A binder for this site on the ribonuclease VapC, from Actinomycetes, faces a mixed chemical problem. The surface is mostly helical, with leucine, alanine, valine and isoleucine lying beside charged residues, so the binder must shield hydrocarbon from water without leaving buried charges unpaired.

Target sequence: MALRIVVDPNVWIAALITDKDDAATVLVARAVLAGDVTAVVSPHLLAELASVLARPKLRRWITPEDAAALVSDLTAIGEPHADPADPPARCRDPKDDYLVALAEAAGALLVTGDGDLLEMEGPKPPTVTPRGLLELLRP

Starting minibinder, 69 residues: MSKEERKEAVERFFPALEALVEAGLSLREAQEIMRRAAERGLIPGFHPESAARRAKLYYPLIKERLKER

The two are predicted to dock like this:
């Protein structure tokens, strides 16, 4: 049915602050909220999203109430999936290991702008940029 | 409010907001319409202030932002 994706929390941040001319993150966020793609979510992913949106430097764009609203809505519309136990150490930043493991376990496409994740040696989950996702969704 | 009610509310809210933005309404106009819709029970599960907040949050995601800062 709809394409299943795991969205890197940083894509949500980029879409929300909108001070860049990169519309791809905005269109990905819109596709998720409109139901054009299915966002796979997990407890760890939602907690990480809440944590990154709570950063004080983002307050000029995102209030704590806005962050809570987005997390609540994604919890409601997302496809729930359990976090894999003991994710393998694969990423340059170990805090991203859960994200790769989730996408792999869910059989979902990982959507990220992070070069380390895009360039991982032998990534098991298909991994694309927000623009790459939009190219896949073109009629 | 149950999880199912919230899911349905979000699924109804976003297309409604899209329609307003595509019709050319401003952020303030869209906020007011969505707030009034919540007051009338047309988007069950959203308090009027919650509807207005989401309209503000999601409006930029719908409105084309290229070259219009």
């Amino acid at each position: 049915m709809a394409l299943r994706i795991v969205v890197d929390p940083n894509v949500w941040i980029a879409a929300l602050i909108t001070d860049k001319d990169d519309a791809a993150t905005v269109l990905v966020a819109r596709a998720v909220l409109a139901g054009d793609v299915t966002a796979v979510v997990s407890p760890h992913l939602l907690a990480e999203l809440a944590s990154v949106l709570a950063r004080p430097k983002l307050r000029r764009w995102i209030t704590p109430e806005d962050a809570a609203a987005l997390v609540s809505d994604l919890t409601a519309i997302g496809e729930p999936h359990a976090d894999p136990a003991d994710p393998p150490a694969r990423c340059r930043d170990p805090k991203d290991d859960y994200l790769v493991a989730l996408a792999e376990a869910a059989g979902a496409l990982l959507v990220t702008g992070d070069g380390d994740l895009l360039e991982m040696e032998g990534p098991k989950p298909p991994t694309v940029t927000p623009r790459g996702l939009l190219e896949l969704l073109r009629p | 409010m149950s999880k199912e009610e919230r899911k349905e509310a979000v699924e109804r809210f976003f297309p409604a907001l899209e329609a307003l933005v595509e019709a050319g309404l401003s952020l303030r106009e869209a906020q007011e319409i969505m707030r009034r819709a919540a007051e009338r029970g047309l988007i069950p599960g959203f308090h009027p202030e919650s509807a207005a907040r989401r309209a503000k949050l999601y409006y930029p995601l719908i409105k084309e932002r290229l070259k219009e800062r």

The binder meets the target through helices 1 and 3. All structures and binding effects described here come from computation, not measurement.

## Variant 1: position 6 and position 69

According to the prediction, R to N at position 6 with R to Q at position 69 makes the binder far worse at holding the target. In the starting design, R6 on helix 1 hydrogen-bonds to target S72, while loop residue R69 has no stable contact. The variant cannot be placed reliably. Losing R6 is the likelier cause, though neither mutation is tested alone.

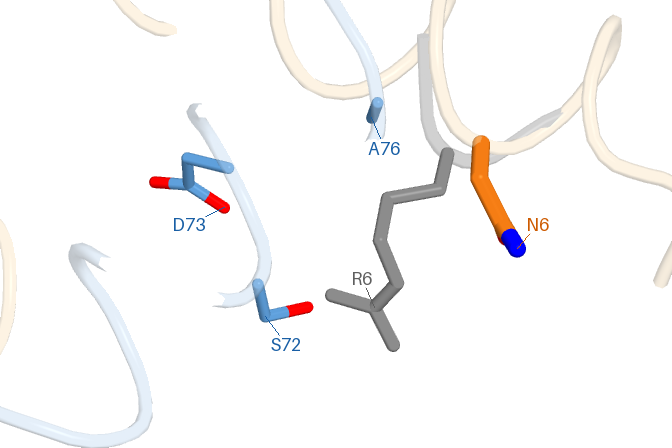
R to N at position 6, overlaid on the earlier pose, with the old side chain gray, the new one orange and target S72, D73 and A76 blue. Dashes in these pictures mark polar contacts in a single prediction; a bond that most other predictions lack is treated as absent in the text.

## Variant 2: position 62

For this binder, I to Y at position 62 is predicted to be roughly binding-neutral. I62, on helix 3, makes a backbone hydrogen bond with target R30, whereas tyrosine rests against that residue. The exchange appears even, and the starting design is retained.

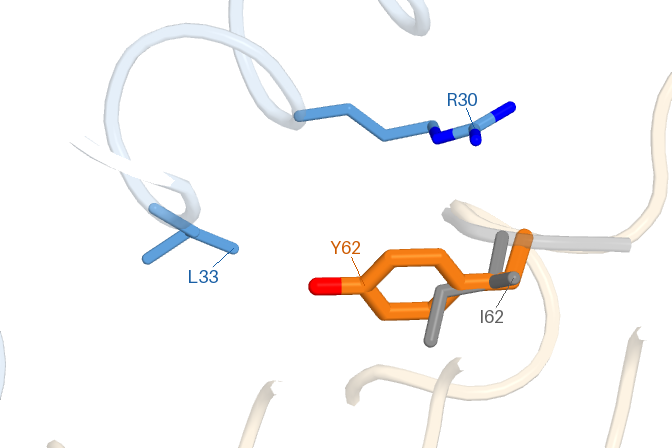
I to Y at position 62, beside target R30 and L33.

## Variant 3: position 7

The K to M change at position 7 seems to hurt greatly in the model. K7, on helix 1, lies against target A76 and I77. Methionine might be expected to suit such nonpolar neighbours, yet no dependable binding mode emerges. The contacts do not explain why.

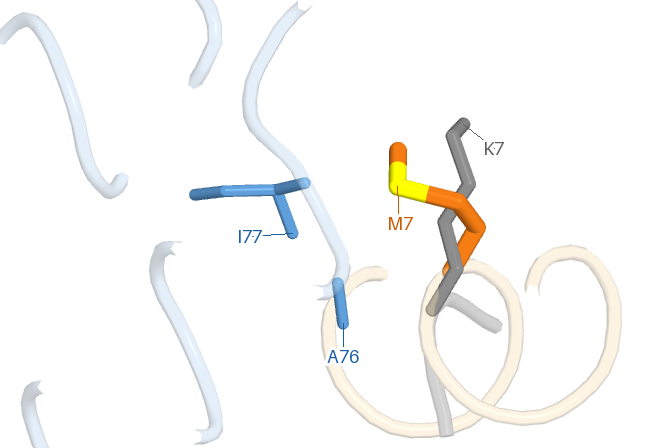
K to M at position 7, overlaid on the earlier pose near target A76 and I77.

## Variant 4: positions 53 and 54

According to the prediction, R to S at position 53 with R to Y at position 54 weakens the binder's hold. These helix 3 arginines form salt bridges with target D66 and D73, respectively. Neutral replacements cannot balance those charges, which may explain why the variant's placement becomes uncertain.

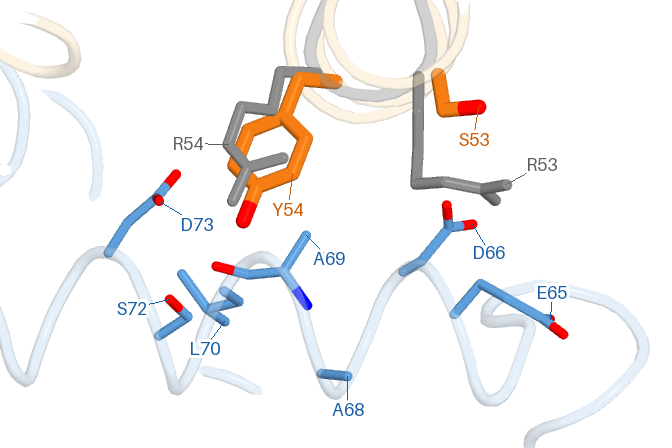
R to S at position 53 and R to Y at position 54, overlaid on the earlier pose near target D66 and D73.

## Variant 5: position 61

For this binder, L to A at position 61 is predicted to hinder binding severely. L61 reaches from helix 3 to target A15, V26 and A29. Alanine's methyl group is probably too short to cover this hydrophobic patch, and no convincing complex results.

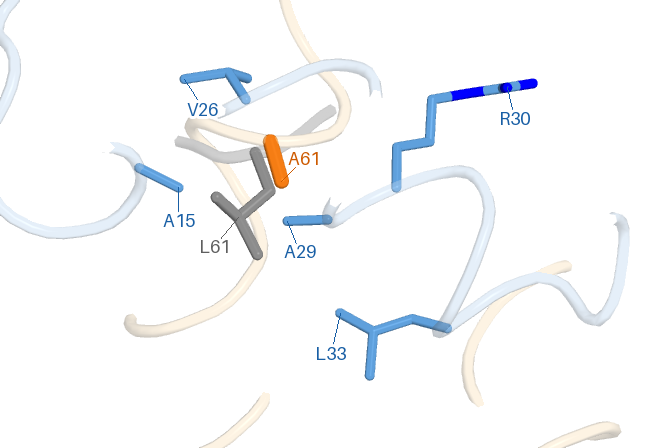
L to A at position 61, facing target A15, V26 and A29.

## Variant 6: positions 58 and 61

Changing Y to N at position 58 and L to F at position 61 seems to hurt predicted binding badly. Y58, on helix 3, touches target L33 and hydrogen-bonds to target D73. Asparagine may not span that distance, and phenylalanine may crowd the space leucine fills, but the new geometry is too uncertain to tell.

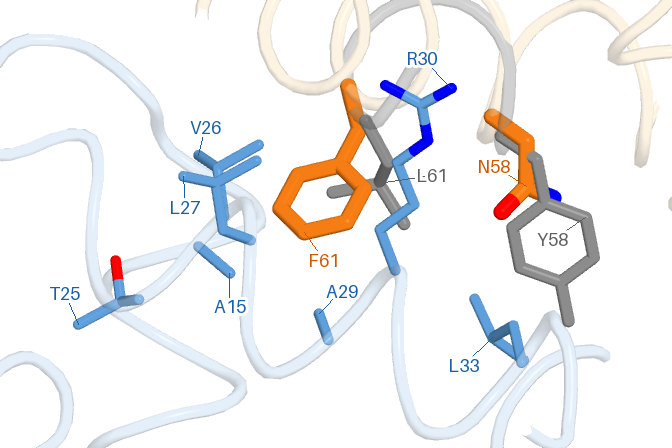
Y to N at position 58 and L to F at position 61, overlaid on the earlier pose near target V26, A29 and L33.

## Variant 7: position 11

According to the prediction, E to F at position 11 makes the binder far better at holding the target. The glutamate on helix 1 has no lasting contact, whereas phenylalanine covers target L33, A34, G35 and I77. Burying this largely nonpolar surface probably supplies the gain. Elsewhere, binder R65 meets target L27, and binder K7 leaves target A76. This becomes the best design so far.

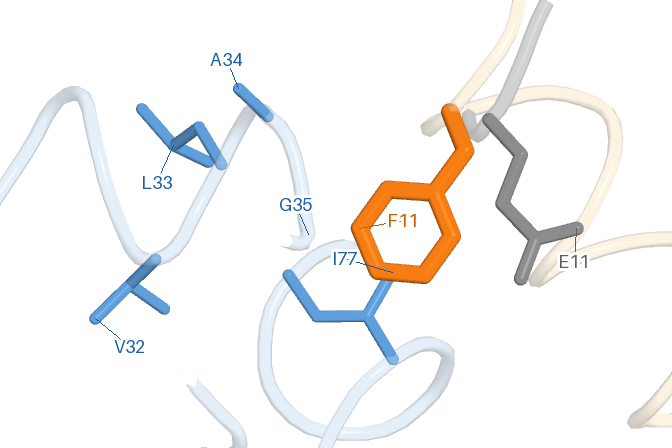
E to F at position 11, with target L33, A34, G35 and I77.

## Variant 8: positions 57 and 61

For this binder, L to V at position 57 with L to Y at position 61 is expected to hinder binding greatly. On helix 3, L57 lies against target D66 and L70, and L61 against target A15, V26 and A29. Valine is shorter and less suited to helices, while tyrosine is bulkier and more polar. Either could spoil the fit, and no reliable arrangement is found.

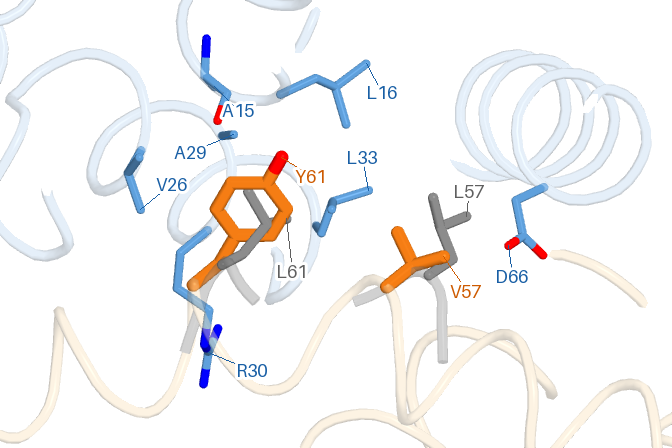
L to V at position 57 and L to Y at position 61, near target A15, V26, A29 and D66.

## Variant 9: positions 3 and 11

Changing K to E at position 3 and F to L at position 11 seems to do little to computed binding. K3, on helix 1, hydrogen-bonds to the backbone of target T75, A76 and G78, and glutamate loses those bonds. L11 keeps only target I77, while binder K7 regains target A76. The contacts alone do not explain the tie, although a smaller hydrophobic residue may suffice at position 11. Neither mutation is kept.

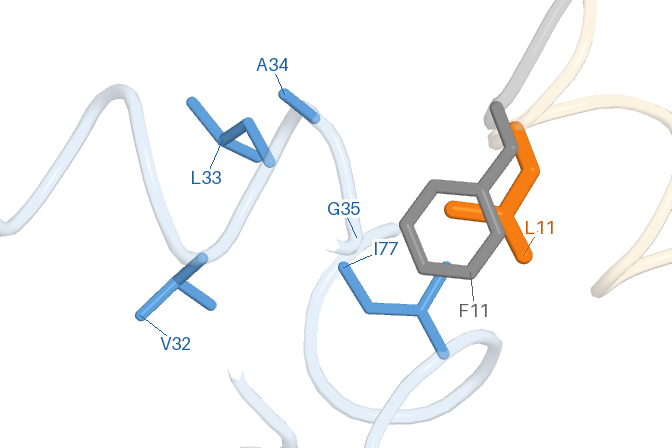
F to L at position 11, with target L33, A34 and I77.

## Variant 10: positions 65 and 66

According to the prediction, R to K at position 65 with L to R at position 66 leaves the binder's hold about the same. On helix 3, R65 touches target L27 and R30, but lysine makes no persistent contact, and R66 only grazes target D21. Relief from repulsion by target R30 may offset the lost packing. The best design so far is unchanged.

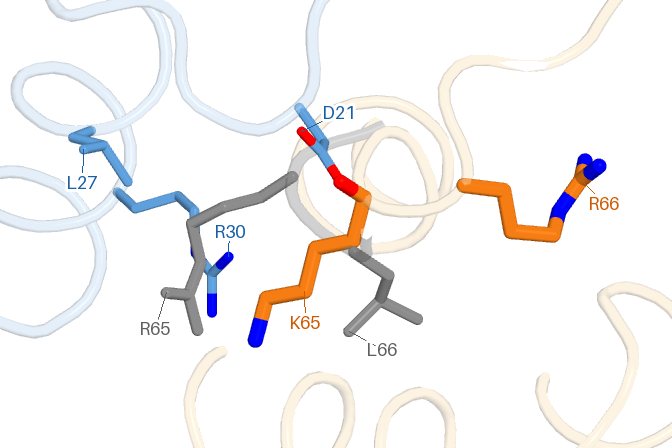
R to K at position 65 and L to R at position 66, near target D21, L27 and R30.

## Variant 11: positions 14 and 41

For this binder, F to L at position 14 with G to T at position 41 sharply hinders modelled binding. F14, on helix 1, contacts target R30, L33 and A34, while G41 lies in a loop with no regular target partner. The variant has no well-defined placement. Leucine offers less surface, and threonine may strain a loop conformation that glycine allows, but this pair cannot separate the effects.

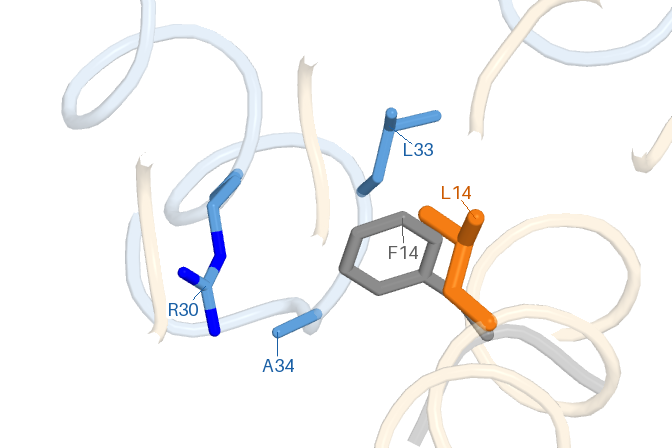
F to L at position 14, overlaid on the earlier pose near target R30, L33 and A34.

## Variant 12: positions 10 and 57

Changing V to S at position 10 and L to N at position 57 seems to hurt greatly in the prediction. V10, on helix 1, sits against target D73 and I77, and L57 against target D66 and L70. Polar replacements are costlier to remove from water, a plausible reason that no trustworthy complex appears.

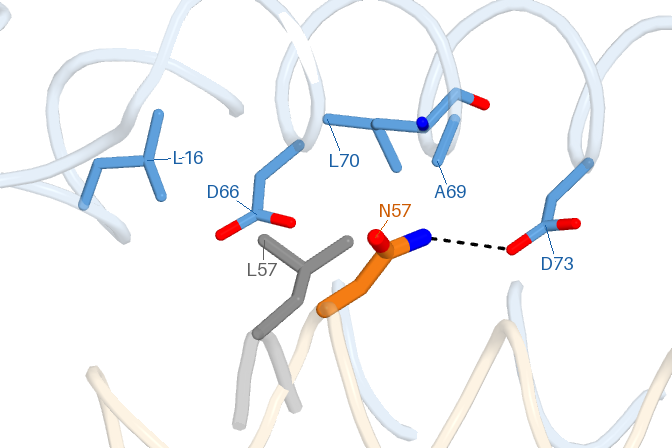
L to N at position 57, beside target D66 and L70.

## Variant 13: positions 58 and 65

According to the prediction, Y to L at position 58 with R to Y at position 65 makes the binder far worse at holding the target. Leucine cannot reproduce the hydrogen bond from Y58 to target D73, and tyrosine may fit differently against target L27 and R30. The missing bond is a reasonable suspect, but the new contacts are unresolved.

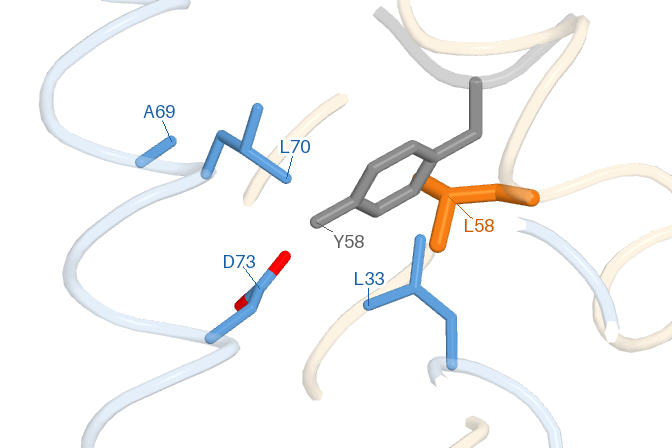
Y to L at position 58, with target L33, L70 and D73.

## Variant 14: positions 3 and 14

For this binder, K to R at position 3 with F to L at position 14 is predicted to help binding. R3 hydrogen-bonds to the backbone of target A76 and G78, and L14 keeps target R30 and L33 while losing A34. Binder L57 and L61 both gain contact with target L16, so the benefit may come from better seating overall. Leucine is acceptable at position 14 here, which casts suspicion on T41 in variant 11. Both mutations join F11 in the best design so far.

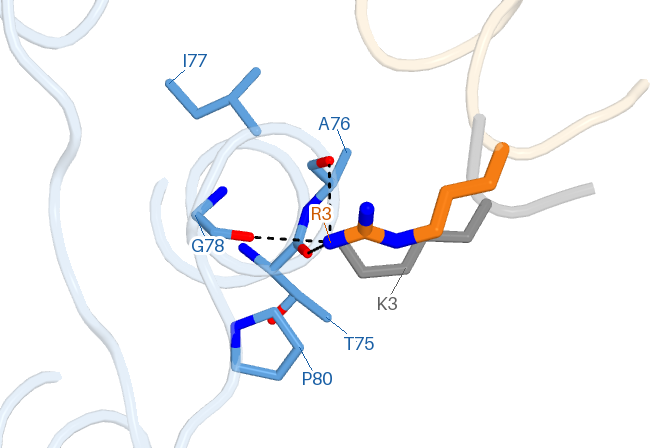
K to R at position 3, near target A76, G78 and P80.

## Variant 15: position 54

The R to E change at position 54 seems to hurt modelled binding severely. R54 forms a salt bridge with target D73, whereas glutamate puts a negative charge beside it. The binder shifts, and its L14 loses target L33. Trading attraction for repulsion is the likely cause.

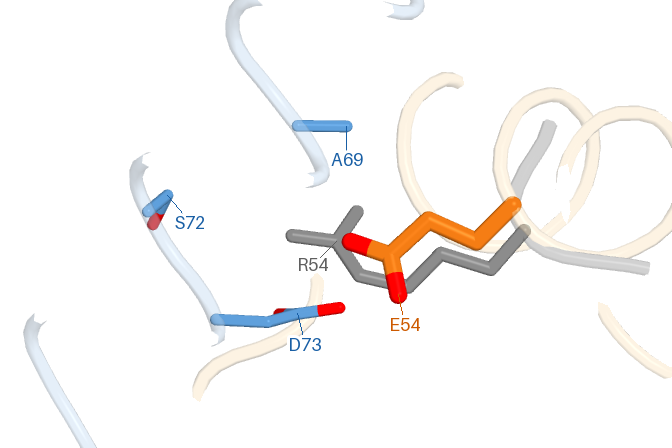
R to E at position 54, with target A69, S72 and D73.

## Variant 16: positions 15 and 65

According to the prediction, P to R at position 15 with R to A at position 65 makes the binder better at holding the target. Neither residue at position 15 makes a stable contact, but replacing proline may steady helix 1. A65 still touches target R30, without arginine's like charge. Binder E68 gains target L27, although other contacts lapse, including a salt bridge from binder K56 to target D66. Either mutation could account for the benefit, and both are kept.

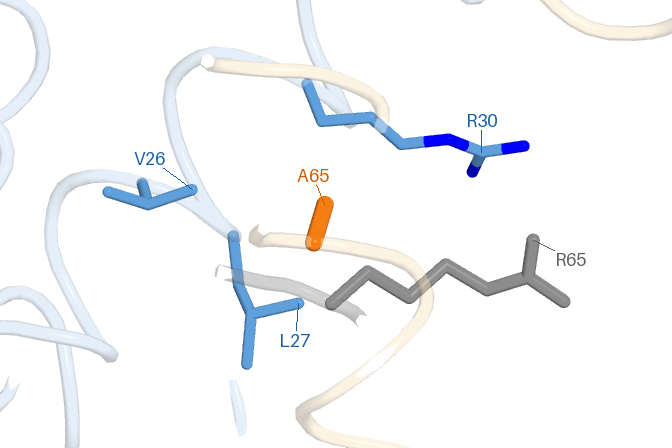
R to A at position 65, beside target V26, L27 and R30.

## What the target asks of a binder

Variant 16 is the best overall and is predicted to bind far better than the start, with a confidently modelled interface. It differs from the start in carrying R3, F11, L14, R15 and A65.

Final sequence: MSREERKEAVFRFLRALEALVEAGLSLREAQEIMRRAAERGLIPGFHPESAARRAKLYYPLIKEALKER

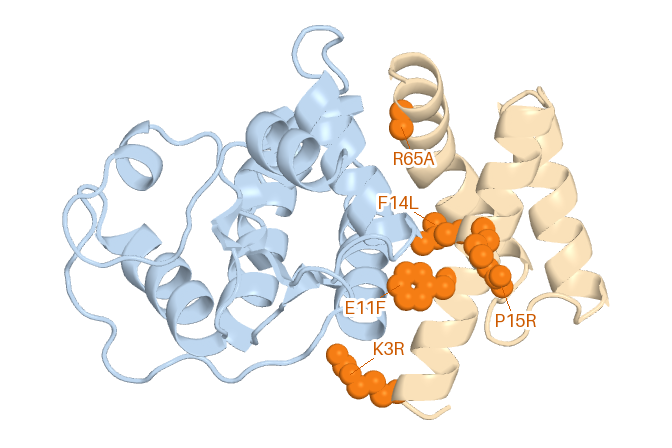
The final complex, with the target pale blue, the binder pale orange and side chains that differ from the start as orange spheres.

The predictions favor hydrophobic cover for target L33, L70 and I77, supplied by binder V10, F11, L14, L57, Y58 and L61. The clearest evidence is for a sizeable nonpolar residue at position 11 and leucine at position 61. Around this core, they favor binder R53 and R54 opposite target D66 and D73, and R6 and the Y58 hydroxyl within reach of target D73. They also favor lysine at position 7, while position 3 appears more tolerant.

The changes to avoid, on these predictions, are an acid at position 54 and a small residue at position 61. Paired mutations argue more tentatively against aromatic residues at 61, polar residues at 10 and 57, and replacing G41. With the same caution, they favor removing proline at position 15 and placing a small, neutral side chain at position 65, beside target R30.